The target is cellular retinoic acid-binding protein 2 from Mytilus.

Target sequence: MALDEIKAQICGKWKLDRSENFDDFLKELGLNVVFRKMAESAKPVVEFTIEDNTIKMISKVSFFNQVINIKLDGEYQQSFEGTEMNCNSKWENNKLITEANPIDGKGKTQKFQRERVNDELVQTMWVGDVVCVRTFKPTD

Starting nanobody, numbered sequentially along the chain: QLQLVESGGGLVQAGGSMRLSCAASGTIRKYVIGWHRQAPGKQRELVAHILNDAYYYDDSVKGRFTISRDNTKNTVYLQMNSLKVEDTAVYYCAAIPVKGDASLYWGQGTQVTVSS

Co-folded model of the target and the binder:
């Protein structure tokens, strides 16, 4: 079952180890320099758990905590950096894939992919022509 | 320009509760909005802030204070429970946009006094 595979492969606590193209990703989203510097300095701890057939993603950094409820059975809404998004998620080929579209039709589609590779969690993010990769290691 | 008006401060006994409100002159959706406080003789320090579903609390208030927002009323609230004398300060609402010009906006402040 998809949730059983997600529990085995994705769930747990993960700490950011490295990023590629994160500043370009944030610039493409239009974030101002103050917020970008704050986000770039952060080393989040992300925890994935499963509750009531929902994948709960808990993100903790020194200046923000956020909970994202990921559903596989239809559209759901989530805020990303102050923008409300319609999201659709699926589990395919051992990848948790989310496409997020701005509810008001303004702004850009974002795509996220999460996969366990050699005991690391690899998060790939797309916006416009920018591809950003953030890699996390297991943590306590 | 975003204007912020605090209300709800006053005198309260230790162990009591108080709710502060910060009313904004426009939409708050694209701002990090929160509360700072300045006790006599101390620097202004962050208490809590919120950006839509993301939030932060200083360790000194975790479990006692709750920040929330109402986007339809453009208002941010700070529910303060189990108040201590150490919570005595002027509480300021502050906002900074996530996009565009990163101007910091402050309210006028509201006094919270916790008596033993």
């Amino acid at each position: 079952m998809a949730l059983d595979e997600i529990k085995a492969q994705i769930c747990g606590k993960w700490k950011l180890d490295r990023s590629e193209n994160f500043d370009d990703f944030l610039k493409e989203l239009g974030l101002n320099v103050v917020f970008r510097k704050m986000a770039e300095s952060a080393k989040p701890v992300v925890e994935f758990t499963i509750e009531d057939n929902t994948i709960k993603m808990i993100s903790k950094v020194s200046f923000f905590n956020q909970v994202i409820n990921i559903k596989l059975d239809g559209e759901y809404q989530q805020s990303f950096e102050g923008t409300e998004m319609n999201c659709n998620s699926k589990w395919e080929n051992n990848k948790l894939i989310t496409e997020a579209n701005p509810i008001d039709g303004k702004g850009k589609t974002q795509k996220f992919q999460r996969e366990r590779v050699n005991d690391e969690l690899v998060q790939t993010m797309w916006v416009g022509d920018v591809v950003c990769v953030r890699t996390f290691k297991p943590t306590d | 320009q975003l204007q912020l008006v605090e209300s709800g401060g006053g005198l309260v006994q230790a162990g009591g509760s108080m709710r502060l409100s910060c009313a904004a002159s426009g939409t708050i959706r694209k701002y990090v909005i929160g509360w700072h406080r300045q006790a006599p003789g101390k620097q202004r320090e962050l208490v809590a802030h919120i950006l839509n579903d993301a939030y932060y609390y200083d360790d000194s208030v975790k479990g006692r204070f709750t920040i929330s927002r109402d986007n339809t009323k453009n208002t941010v609230y700070l529910q303060m429970n189990s108040l201590k004398v150490e919570d005595t300060a002027v509480y300021y609402c502050a906002a900074i946009p996530v996009k565009g010009d990163a101007s910091l906006y402050w309210g006028q402040g509201t006094q919270v006094t916790v008596s033993s």

All structures and outcomes described here are computed predictions, not laboratory measurements.

What happens if the nanobody's Ala54, which sits in CDR2 against the target's Phe64 and Gln66, is swapped to Leu?

Result: The swap is predicted to weaken binding greatly, and the starting design remains the current lead. No reliable bound arrangement emerges, perhaps because the space that fits alanine's methyl group cannot hold leucine.

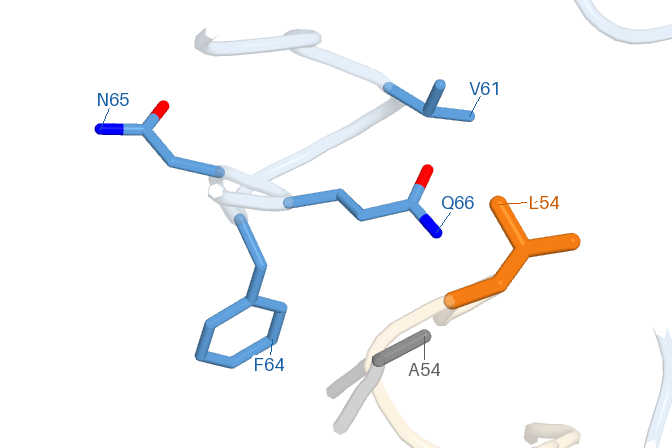
Ala54 to Leu near target Phe64, Asn65 and Gln66, with the old side chain in gray, the new one in orange and target residues in blue. These views use one predicted model apiece and draw its polar contacts as dashes; the text goes by what most predictions agree on, which may be fewer bonds.

How does a variant with Tyr55 to Thr and Leu104 to Thr fare? Tyr55 in CDR2 lies against target Asn65, and their backbones share a hydrogen bond. Leu104 in CDR3 has no lasting contact with the target.

Result: The pair is computed to be unfavorable, and the nanobody's placement becomes uncertain. Losing the tyrosine ring may matter, but the two swaps cannot be judged separately.

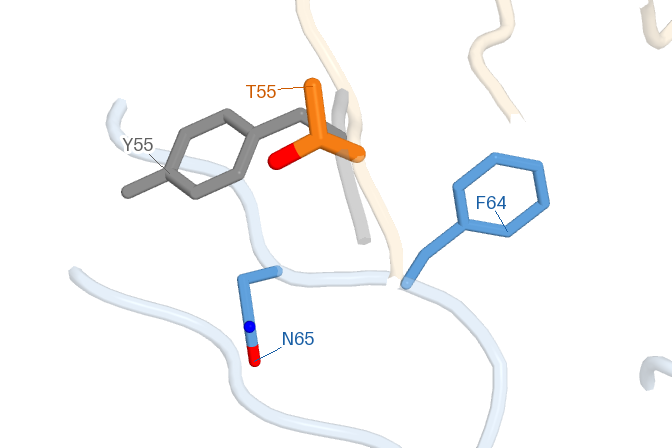
Tyr55 to Thr beside target Phe64 and Asn65.

What about Asn52 to Leu with Gly100 to Gln? Asn52 in CDR2 touches and hydrogen-bonds to target Ser79, while the backbone of Gly100 in CDR3 bonds to target Asn32.

Result: This variant is predicted to weaken binding sharply and yields no convincing complex. Leucine cannot make a side-chain hydrogen bond, and glutamine may crowd the loop, so either could contribute.

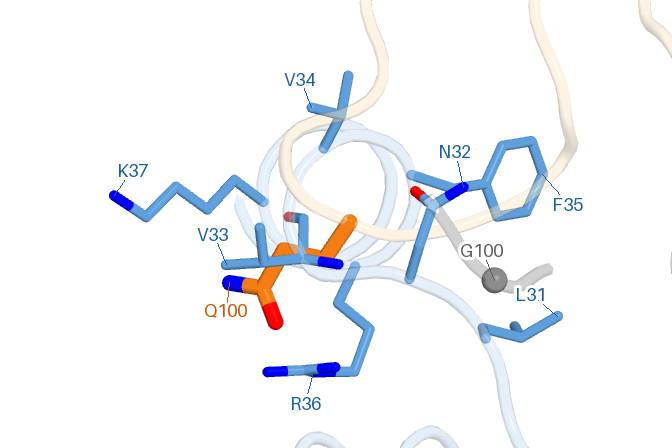
Gly100 to Gln, overlaid on the earlier pose, near target Asn32, Val34 and Phe35.

Suppose Asp53 to Gly is paired with Tyr55 to Pro. What follows when CDR2 changes both its hydrogen-bond partner for target Gln78 and the neighbor that pairs with target Asn65?

Result: The combination is computed to be strongly unfavorable, with no dependable pose. Proline lacks a backbone NH and may disrupt the pairing, although the glycine could also be responsible.

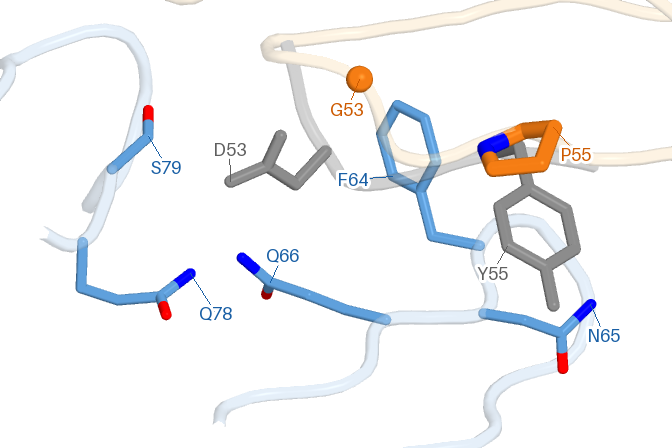
Tyr55 to Pro and Asp53 to Gly, overlaid on the earlier pose, with target Asn65, Gln66 and Gln78.

What do His49 to Ile, Asp53 to Leu and Tyr55 to Asn do together? His49 in CDR2 hydrogen-bonds to the target's Phe63 backbone and rests against its Phe64. The other two contact target Gln78 and Asn65, respectively.

Result: Predicted binding weakens greatly, and the nanobody finds no clear position. Removing the hydrogen-bonding side chains at 49 and 53 is one plausible cause.

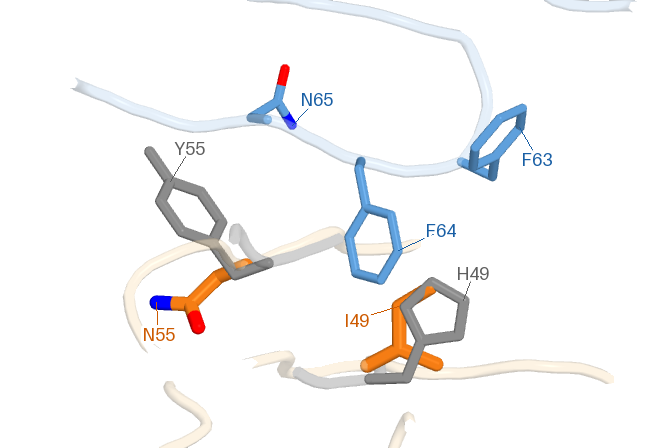
His49 to Ile and Tyr55 to Asn, overlaid on the earlier pose, beside target Phe63, Phe64 and Asn65.

In CDR3, Lys99 hydrogen-bonds to the backbone of target Leu29 and lies along target Gly30 and Leu31. What does Lys99 to Gln do?

Result: The swap is computed to be roughly neutral and is not kept. Glutamine retains the Leu29 bond and the Gly30 contact, but the Leu31 contact disappears, as does the bond from binder Asn52 to target Ser79. A positive charge therefore seems dispensable here.

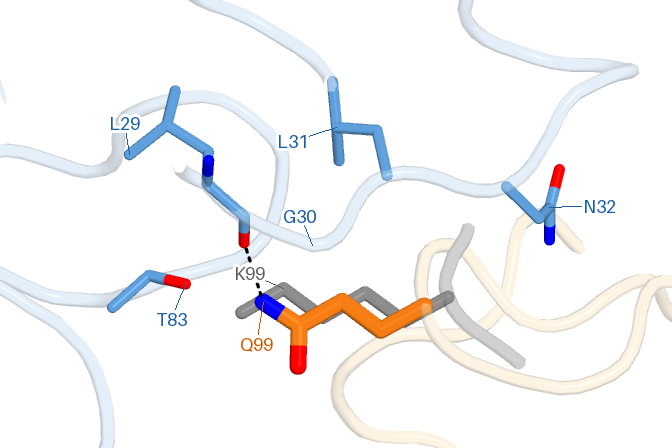
Lys99 to Gln near target Leu29, Gly30 and Leu31.

How does the interface respond to His49 to Trp, Pro97 to Thr and Ala102 to Glu? His49 meets target Phe63 and Phe64. In CDR3, the Pro97 backbone bonds to target Asn32, and Ala102 touches target Val34.

Result: The variant is computed to be highly unfavorable, leaving no trustworthy contacts to inspect. Tryptophan's bulk, a changed loop shape or a charge beside nonpolar Val34 might each play a part.

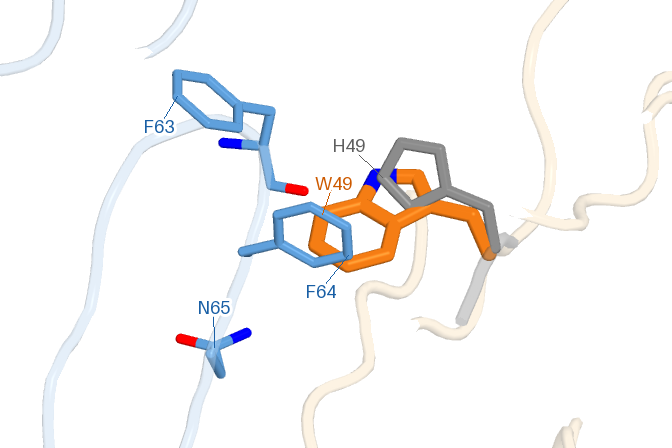
His49 to Trp, overlaid on the earlier pose, with target Phe63, Phe64 and Asn65.

What comes of Val32 to Ile, Ala54 to Gln and Tyr56 to Gln? Val32 in CDR1 contacts target Phe35 and Phe64. In CDR2, Ala54 meets target Phe64 and Gln66, and Tyr56 covers target Ser62 and Phe63.

Result: These swaps are predicted to weaken binding severely, and no settled complex forms. Crowding at 54 would echo the leucine variant, but that effect is not isolated here.

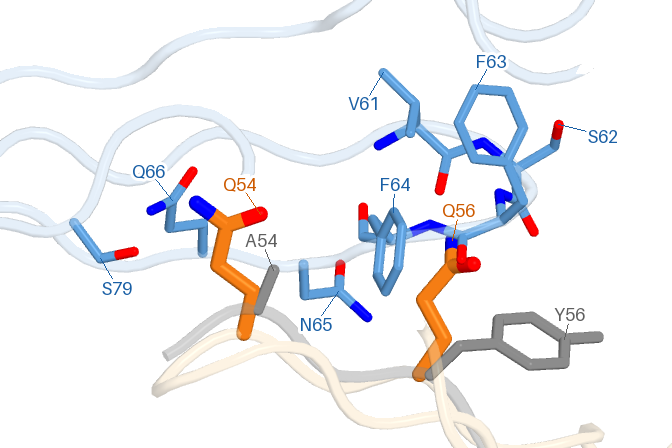
Ala54 to Gln and Tyr56 to Gln, overlaid on the earlier pose, along target Ser62, Phe63, Phe64 and Gln66.

What comes of Val32 to Met, Asn52 to Gly and Asp53 to Ser? Val32 touches the target's Phe35 and Phe64, while Asn52 and Asp53 hydrogen-bond to its Ser79 and Gln78, respectively.

Result: This variant is predicted to strengthen binding greatly and becomes the current lead. Met32 contacts both phenylalanines, Gly52 only grazes Ser79, and Ser53 bonds to target Gln66 as well as Gln78. Flexible methionine may fit the rings better, and smaller CDR2 residues may let the loop settle, but the gain belongs to the set.

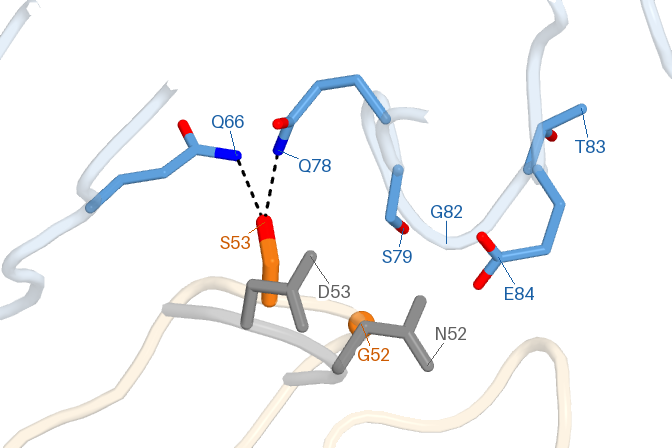
Asp53 to Ser and Asn52 to Gly near target Gln66, Gln78 and Ser79.

In this new lead, Lys99 bonds to the backbone of target Leu29 and touches target Gly30. What does Lys99 to Arg do?

Result: The swap is computed to be favorable and joins the current lead. Arginine keeps those contacts, reaches target Leu31 and adds a hydrogen bond to the backbone of target Glu81. Its broad guanidinium group probably helps by bridging separate stretches of the target.

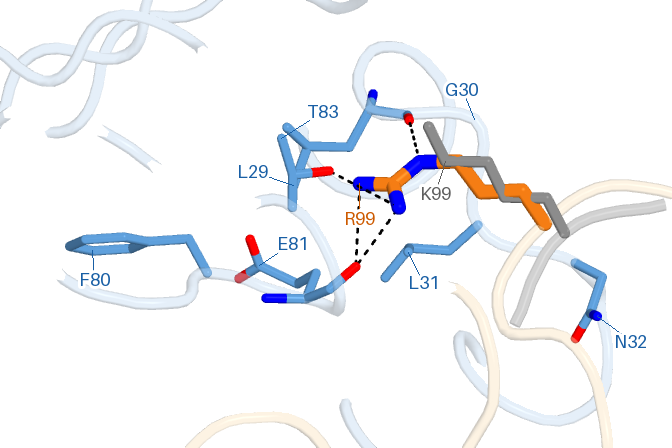
Lys99 to Arg with target Leu29, Gly30, Leu31 and Glu81.

Next door in CDR3, Val98 nestles against the target's Leu31, Phe35 and Glu81, and its backbone bonds to target Asn32. How does Val98 to Leu fare?

Result: It is predicted to weaken binding, so valine stays. Leucine keeps the same partners and hydrogen bonds, so the contacts do not explain the loss.

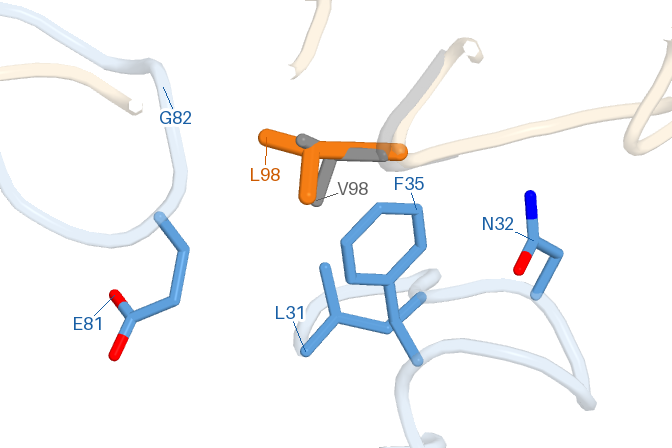
Val98 to Leu among target Leu31, Asn32, Phe35 and Glu81.

What is the effect of Lys30 to Pro with Ala102 to Pro? Lys30 in CDR1 only brushes target Gly82, and Ala102 rests on target Val34.

Result: The pair is predicted to strengthen binding, and both swaps enter the current lead. Contacts at both positions are unchanged. Proline restricts backbone motion, so one or both may help hold a loop in its bound shape.

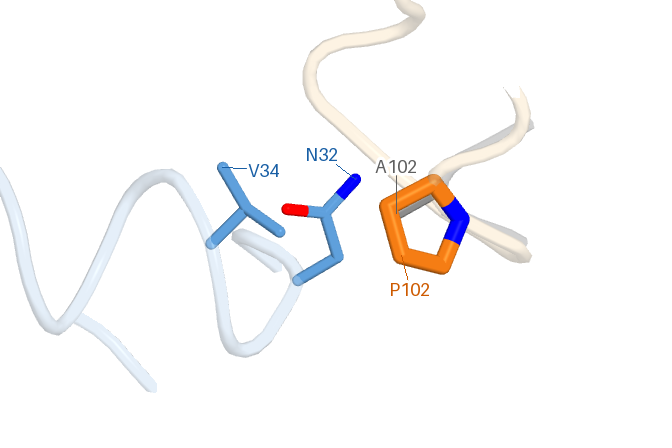
Ala102 to Pro beside target Asn32 and Val34.

What if Tyr55 to Gly, Val98 to Ile and Pro102 to Ala come together? Tyr55 pairs with target Asn65, Val98 meets target Leu31, Asn32, Phe35 and Glu81, and Pro102 touches target Val34.

Result: The variant is computed to be very unfavorable and cannot be placed reliably. Earlier leads tolerate alanine at 102, which suggests that the swap at 55 or 98 contributes.

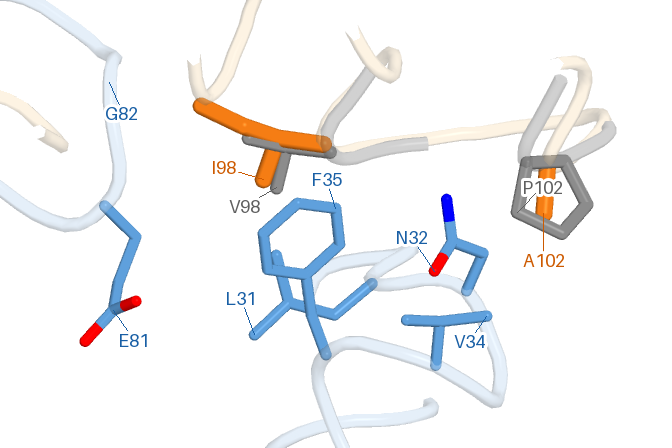
Val98 to Ile and Pro102 to Ala near target Leu31, Val34 and Phe35.

Gly52 in CDR2 makes only glancing contact with target Ser79. What happens with Gly52 to Leu?

Result: Predicted binding weakens, and glycine stays. Leucine contacts the target's Ser79, Gly82, Thr83 and Glu84. Binder Arg29 gains a salt bridge to Glu84, and binder Leu51 reaches Gly82. However, binder Ser53 trades its bond to target Gln78 for one to Ser79, and binder Arg99 loses its bond to target Glu81. The added packing apparently does not repay this rearrangement.

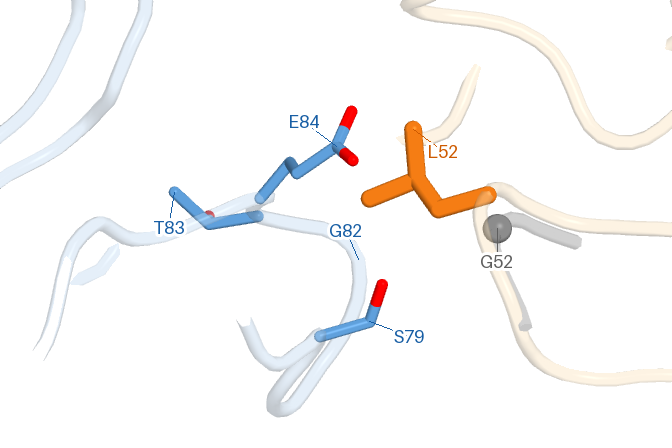
Gly52 to Leu with target Ser79, Gly82, Thr83 and Glu84.

How do Arg29 to Gly, Ser53 to Ile and Pro102 to Lys fare together? Arg29 in CDR1 lies against target Glu84, Ser53 bonds to target Gln66 and Gln78, and Pro102 meets target Val34.

Result: They are predicted to weaken binding greatly, with no well-defined complex. Isoleucine cannot reproduce serine's side-chain hydrogen bonds, which may be part of the reason.

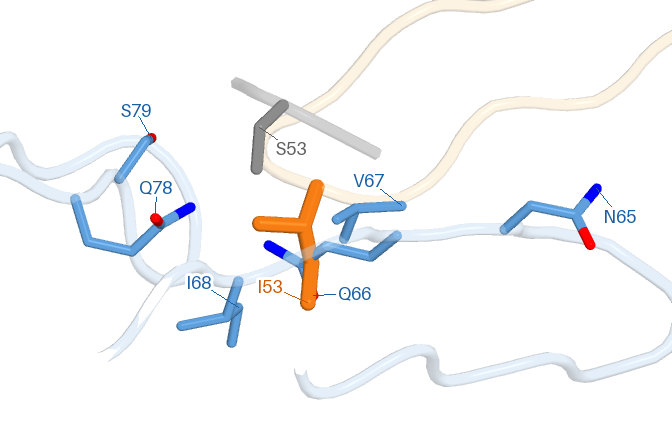
Ser53 to Ile, overlaid on the earlier pose, near target Gln66, Gln78 and Ser79.

Tyr56 in CDR2 lies over the target's Ser62 and Phe63. What does Tyr56 to Glu do on its own?

Result: The swap is computed to be strongly unfavorable. Glutamate still touches Phe63 but loses Ser62. The binder's Met32 and His49 also lose contact with target Phe64, and its Ser53 no longer bonds to target Gln66. The aromatic ring seems to steady this whole side of the interface.

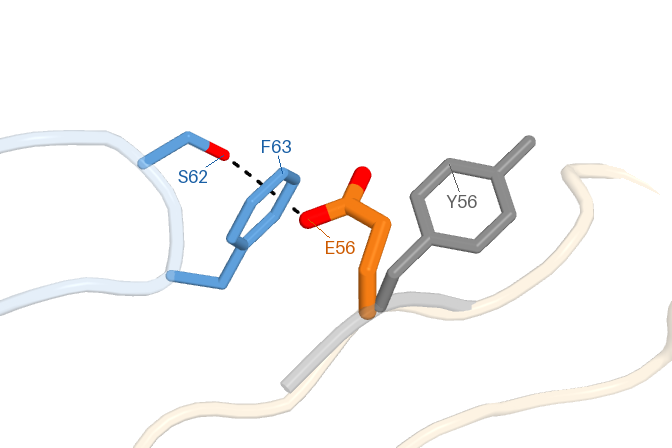
Tyr56 to Glu beside target Ser62 and Phe63, with the old binder overlaid on the new pose.

What about Leu51 to Phe, Tyr55 to Thr and Arg99 to Trp? Leu51 in CDR2 touches target Phe64, Tyr55 pairs with target Asn65, and Arg99 links the backbones of target Leu29 and Glu81.

Result: The set is predicted to weaken binding sharply, and its pose is unresolved. Tryptophan probably cannot reproduce arginine's bridge, though crowding at 51 or losing the ring at 55 could matter too.

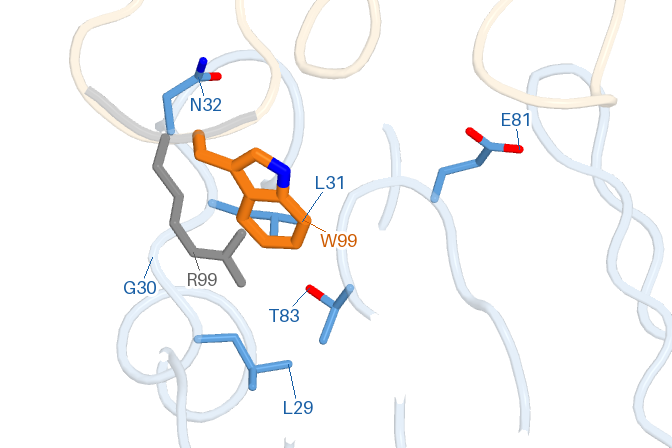
Arg99 to Trp near target Leu29, Gly30, Leu31 and Glu81.

The best design of the series carries Lys30 to Pro, Val32 to Met, Asn52 to Gly, Asp53 to Ser, Lys99 to Arg and Ala102 to Pro. Together they are predicted to strengthen binding greatly over the start, with a confidently modelled interface.

Its sequence: QLQLVESGGGLVQAGGSMRLSCAASGTIRPYMIGWHRQAPGKQRELVAHILGSAYYYDDSVKGRFTISRDNTKNTVYLQMNSLKVEDTAVYYCAAIPVRGDPSLYWGQGTQVTVSS

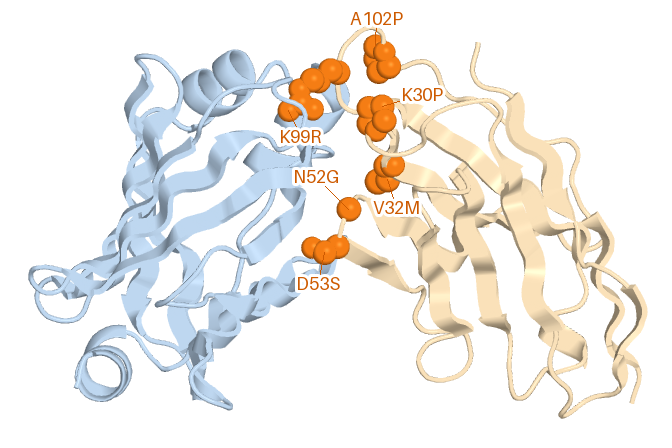
The whole final complex, with the target in pale blue, the binder in pale orange and side chains that differ from the start as orange spheres.

Against this target, the predictions favor nonpolar packing around its Phe35 and Phe64, bordered by hydrogen bonds. The binder's Met32, Leu51, Ile96 and small Ala54 supply that packing. Along target Ser62 to Asn65, the favored binder keeps hydrogen-bonding His49, the backbone pairing of Tyr55 and the ring of Tyr56, although only Tyr56 of these is tested alone. Facing target Gln66, Gln78 and Ser79, the preferred combination is glycine at 52 with a small polar serine at 53.

In CDR3, the predictions favor backbone bonds from positions 97, 98 and 100 to target Asn32, a compact valine at 98, and an arginine at 99 that links target Leu29 and Glu81. Prolines at binder positions 30 and 102 are favored as a pair. The clearest swaps to avoid are leucine at 52, 54 or 98 and glutamate at 56. Variants that replace His49 or Tyr55, put a large nonpolar residue at 53 or place a charge at 102 are also computed to be unfavorable, though always alongside other swaps.